Designing a minibinder against a Litoribrevibacter DUF1330 domain-containing protein

The target, a DUF1330 domain-containing protein from Litoribrevibacter, has this sequence: MAYEIHVGVRVEDEAGYQAYREGMYPILQKYQGDFVFDLSVDKLLKSPLEEAVNRVFIIRFCDQAKKEAFFSDPEYLAVRQQYFEPSVGYSAMLRAYDVESGIEG

The starting design is a helical minibinder of 86 residues: DRLRERFRRQFGDFEDSEEFEDFMDAMIDLYEEMKRKGPKSRREFKEEFRREYERRYRRRFGKFFDLYIFVMHFLRYNYFREKERQ

The site on the target combines a strand running from Gly89 to Ala96, a helical surface bearing Lys67, Phe71, Leu77, Arg80, Phe84 and Glu85, and an acidic loop holding Glu50 and Glu51. The binder meets it mainly through helix 4, with helices 1 and 3 also making contact. All structures and outcomes here are computed, and none has been measured. Each candidate is made from the best design so far, called the parent, and compared with it.

What does valine in place of Arg50, in binder helix 3, do? The modelled interaction gets weaker. Arginine forms a salt bridge with target Glu85, whereas the valine candidate cannot be placed reliably on the target. A short, uncharged side chain cannot make that bridge, which probably explains the setback.

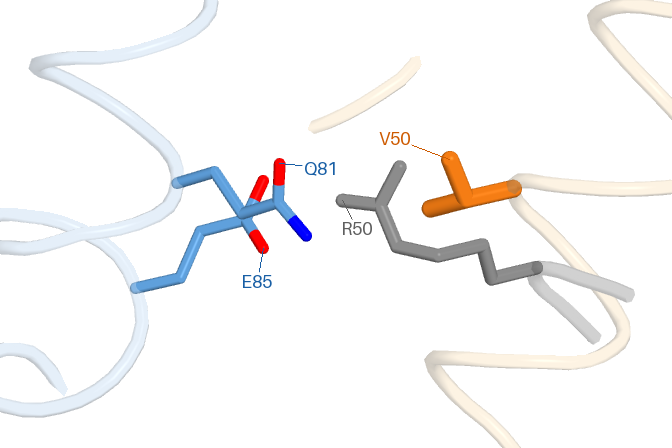
Valine (orange) replaces binder Arg50 (gray), with target Gln81 and Glu85 in blue. Only one of the repeated predictions is pictured each time, with dashes for its possible hydrogen bonds; only those that persist from model to model count as bonds in the text.

How does tryptophan in place of Phe14, in binder helix 1, fare? It ties with the parent in silico. Phenylalanine rests against target Met93 and Ala96, and the larger ring keeps both while also reaching target Ile5. The extra nonpolar contact brings no evident benefit, so the edit is left behind.

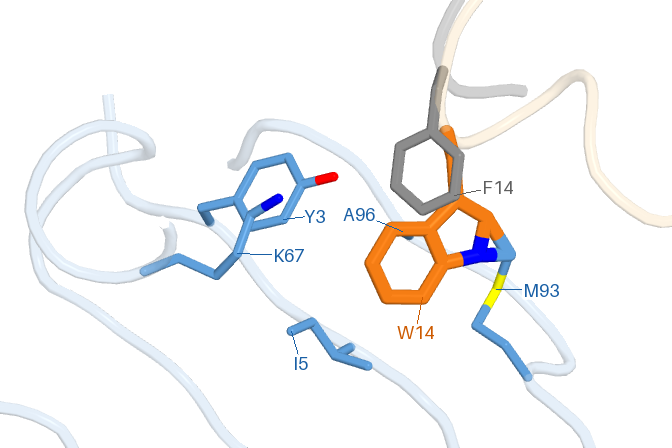
Tryptophan replaces binder Phe14, shown with target Tyr3, Ile5, Met93 and Ala96.

What about methionine in place of the same Phe14? The modelled interaction is essentially unchanged. Methionine gives up the packing against target Met93 and Ala96 and only grazes target Tyr3 and Gln64. Since neither adding nor removing contact shifts the result, this position seems to contribute little.

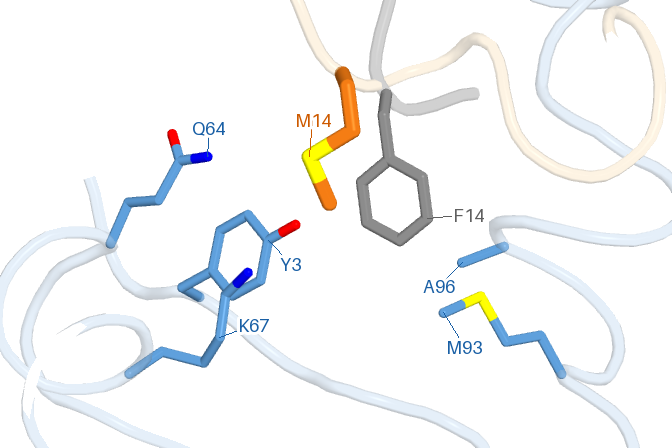
Methionine replaces binder Phe14, shown with target Tyr3, Gln64, Met93 and Ala96.

What comes of alanine in place of Gly62, in a binder loop? The candidate is level with the parent in silico. Both residues merely brush target Ser72, so the added methyl group has little to engage. Elsewhere, binder Asp66 gains packing against target Lys67, but the parent stays.

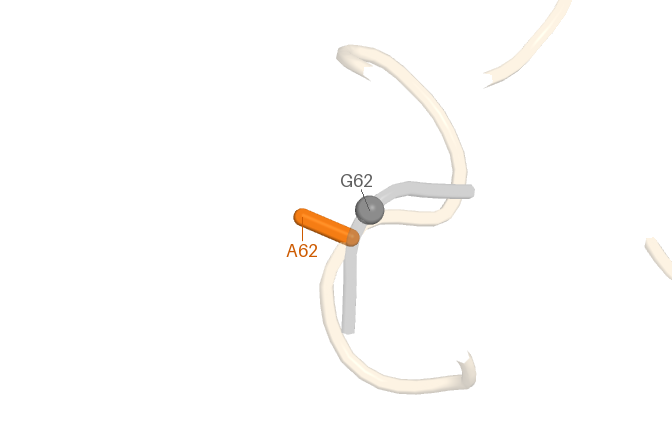
Alanine replaces binder Gly62, with no target residue near enough to draw.

How does valine in place of Asp66, in binder helix 4, compare? It underperforms in silico. Aspartate pairs with the positive charge of target Lys67 and lies against target Phe71, while valine leaves the binder's placement uncertain. Valine could offer nonpolar contact but no salt bridge, which suggests that the charge matters.

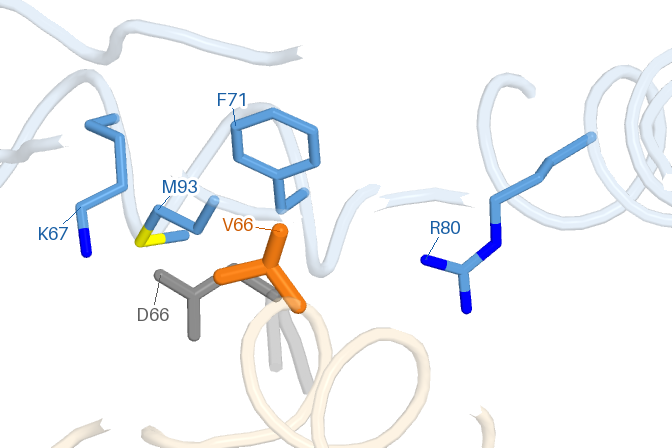
Valine replaces binder Asp66, shown with target Lys67, Phe71, Arg80 and Met93.

What happens with proline in place of Phe70, in binder helix 4? The modelled interaction holds about steady. The phenyl ring covers target Val7, Ser91, Ala92 and Met93, of which proline keeps only Ser91 and Ala92. New packing elsewhere may compensate: binder Phe65 meets target Phe71, and binder Asp66 presses against target Lys67 and Met93. The edit is not carried forward.

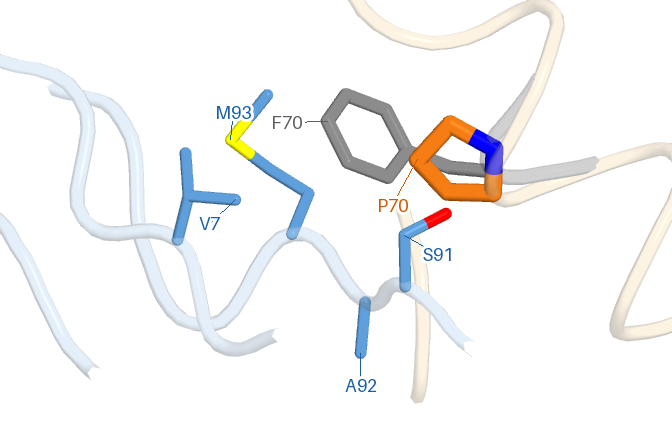
Proline replaces binder Phe70, shown with target Val7, Ser91, Ala92 and Met93.

Where does asparagine in place of Arg58, in binder helix 3, lead? The candidate roughly matches the parent in silico and is set aside. Arginine only skims target Leu77, and asparagine makes no lasting contact. Binder Phe14 also loses its packing with target Met93 and Ala96, as does binder Ile69 with target Phe84. The contacts do not explain why this costs so little.

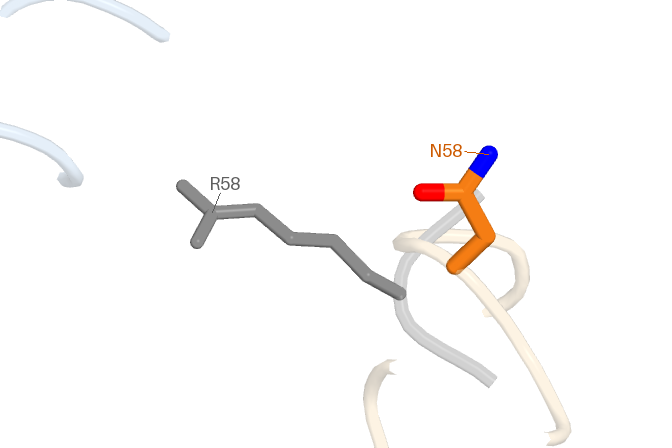
Asparagine replaces binder Arg58, with the old binder laid onto the new pose and no target residue near enough to draw.

What is the effect of arginine in place of Gln10, in binder helix 1? The modelled interaction gets stronger. Glutamine hydrogen bonds to the backbone of target Met93, whereas arginine forms a salt bridge with target Glu50. Binder Arg6 loses its own bridge to that glutamate, and binder Arg50 comes near the like charge of target Arg80. Position 10 may simply be the better place from which to reach the acidic loop. This candidate becomes the parent.

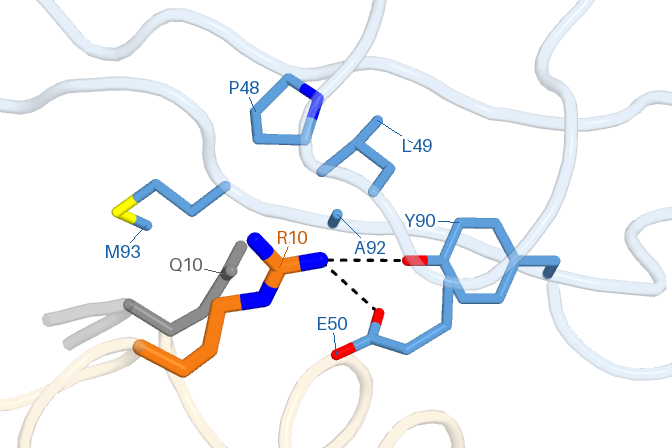
Arginine replaces binder Gln10, shown with target residues including Leu49, Glu50 and Met93.

How does the design respond to methionine in place of Ile69, in binder helix 4? It outperforms the parent in silico. Isoleucine sits against target Phe84 and Glu85, and methionine keeps both while adding target Arg80. Binder His73 also gains packing with target Gly89. A longer, unbranched side chain plausibly fits this helical surface better, since even charged residues offer nonpolar stems to lie against. The edit is kept.

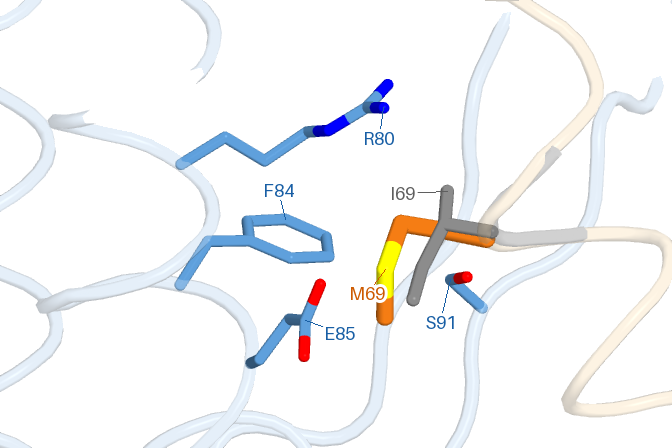
Methionine replaces binder Ile69, shown with target Arg80, Phe84 and Glu85.

What follows from arginine in place of Lys46, in binder helix 3? The result is a stronger modelled interaction. Lysine hardly reaches target Glu85 and Pro86, while arginine settles against both. The charge is the same, so the gain likely comes from arginine's reach and broad, flat tip. Arg46 joins Arg10 and Met69 in the parent.

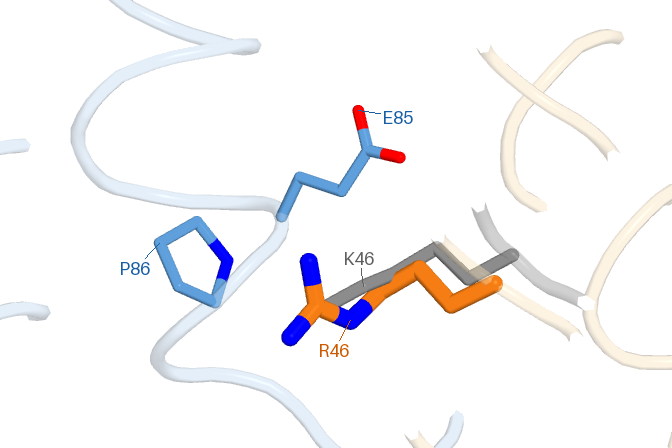
Arginine replaces binder Lys46, shown with target Glu85 and Pro86.

And serine in place of His73, in binder helix 4? The modelled interaction gets much weaker. Histidine lies along target Gly89, Tyr90 and Ser91, hydrogen bonding to both the backbone and side chain of Ser91. With serine, no dependable arrangement of the complex emerges. Serine can also form hydrogen bonds, but is probably too small to reproduce this combination of bonding and packing.

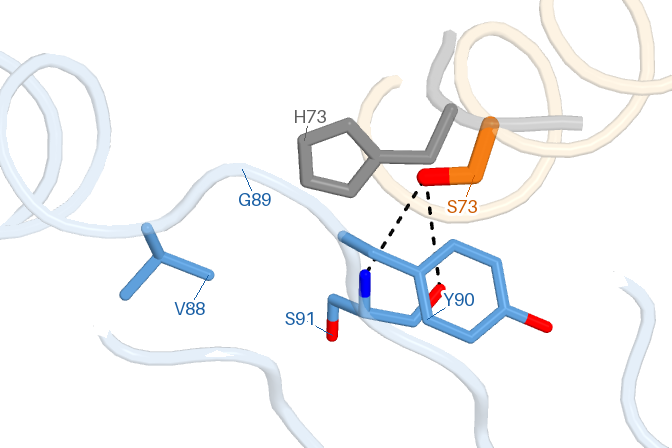
Serine replaces binder His73, shown with target Val88, Gly89, Tyr90 and Ser91.

What does proline in place of binder Phe70 do in the present parent? This time it underperforms by a wide margin in silico. Proline again keeps target Ser91 and Ala92 and loses Val7 and Met93. Binder Phe65 gains packing with target Arg80, binder Asp66 and Leu67 gain it with target Met93, and binder Arg50 no longer sits close to target Arg80. However, binder Arg46 loses its packing against target Glu85 and Pro86. Proline tends to distort helices, and this parent may depend on a fit less able to absorb that. An edit tolerated in one background need not be tolerated in another.

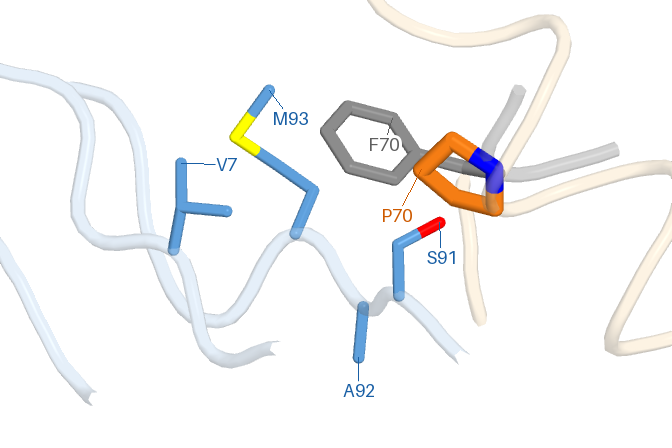
Proline replaces binder Phe70, drawn beside target Val7, Ser91, Ala92 and Met93.

How does arginine in place of Gly38, in a binder loop, turn out? It makes no appreciable difference in silico. Neither residue keeps up any contact with the target, so the new charge apparently has no partner there. The parent keeps glycine.

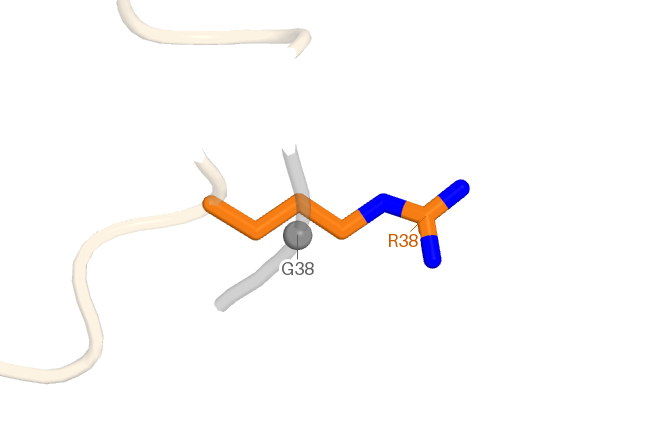
Arginine replaces binder Gly38, with no target residue close enough to show.

What about glutamate in place of Asp66, in binder helix 4? The modelled interaction stays much the same. Glutamate preserves the salt bridge to target Lys67 and the contact with target Phe71, adding packing against target Ile5 and Lys67. Binder Leu67 also meets target Met93, and binder Phe70 meets target Ile5. Set beside the valine result, this suggests that negative charge matters more than length. Aspartate stays.

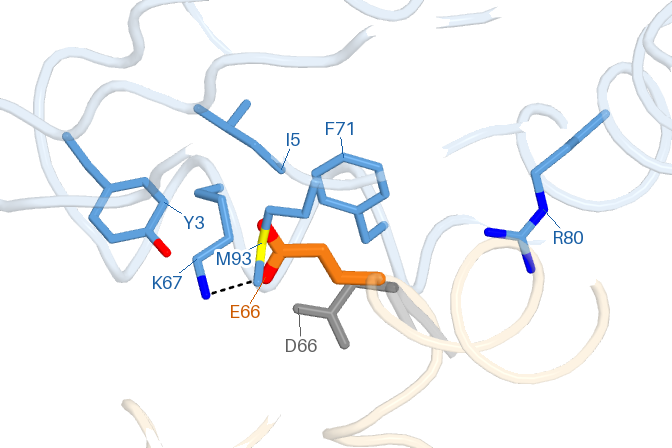
Glutamate replaces binder Asp66, shown with target residues including Ile5, Lys67 and Phe71.

How does asparagine in place of Phe65, in binder helix 4, fare? The candidate underperforms badly in silico. Phenylalanine leans on target Leu77 while its backbone hydrogen bonds to target Arg80, and the asparagine candidate has no trustworthy placement. Asparagine has the same backbone atoms to offer, so losing the hydrophobic ring is the likelier cause.

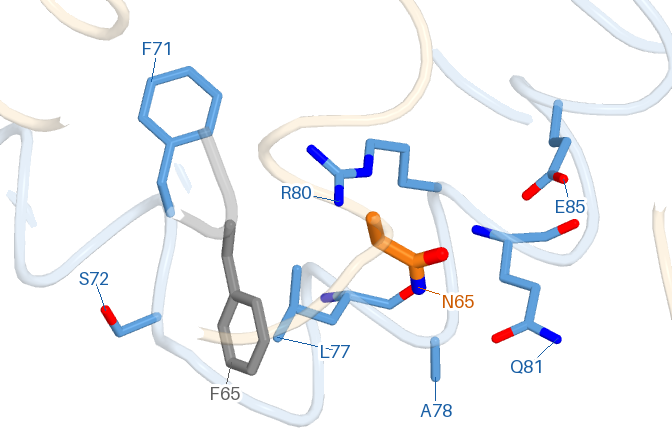
Asparagine replaces binder Phe65, with the candidate laid onto the parent's pose beside target residues including Phe71, Leu77 and Arg80.

What results from aspartate in place of Phe70, in binder helix 4? The modelled interaction gets far weaker. Aspartate still lies against target Ala92 and Met93 and forms hydrogen bonds to target Ser91 and the Met93 backbone, but loses target Val7. Binder Arg46 trades its packing for hydrogen bonds to the backbones of target Glu85 and Val88, binder Phe74 meets target Glu50, and binder Arg50 parts from target Arg80. The new bonds probably cannot repay the cost of putting a charge on a largely nonpolar patch. As with proline in this parent, the lost ring and disturbed Arg46 packing may also count.

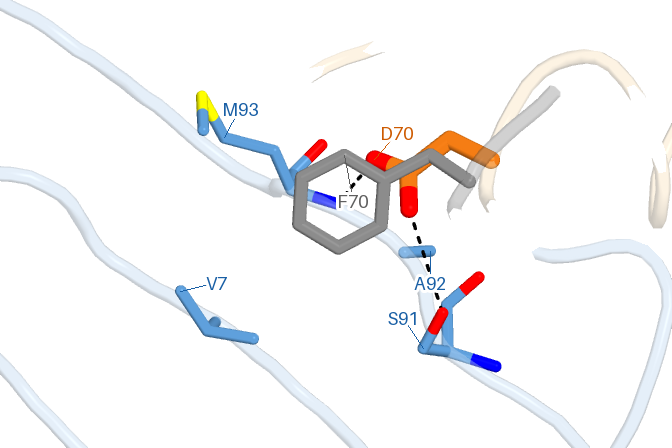
Aspartate replaces binder Phe70, shown with target Val7, Ser91, Ala92 and Met93.

The best design overall carries arginine in place of Gln10, methionine in place of Ile69 and arginine in place of Lys46. It far outperforms the starting design in silico, and its interface is predicted with confidence. Its sequence is: DRLRERFRRRFGDFEDSEEFEDFMDAMIDLYEEMKRKGPKSRREFREEFRREYERRYRRRFGKFFDLYMFVMHFLRYNYFREKERQ

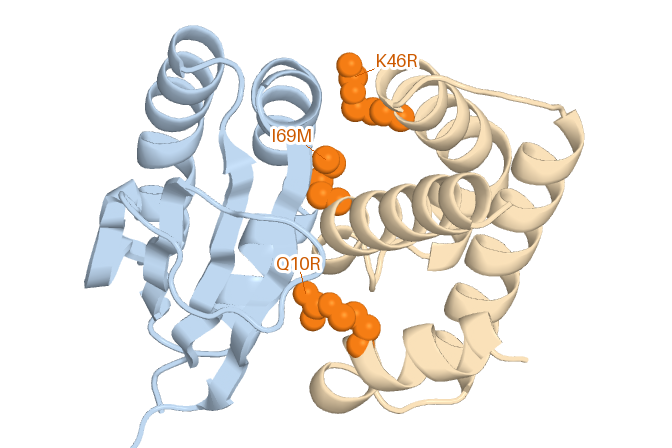
The whole final complex shows the target in pale blue and the binder in pale orange, with the edited side chains as orange spheres.

The predictions favor a binder whose helix 4 carries the interface. They point to a hydrophobic ring at binder position 65 against target Leu77, an acid of either length at 66 for target Lys67, and a flexible nonpolar chain at 69 across target Arg80, Phe84 and Glu85. Along the target's strands, they favor phenylalanine at binder position 70 over Val7 and Met93, and histidine at 73 bonded to Ser91.

Around this core, they favor arginines facing the target's glutamates: binder position 10 toward Glu50, and positions 46 and 50 toward Glu85. The edits tried at binder positions 14, 38, 58 and 62 offer no predicted gain. The predictions argue against removing the charges at binder positions 50 and 66, putting small polar residues at 65 or 73, and placing aspartate at 70, where proline is also costly once the three retained edits are present.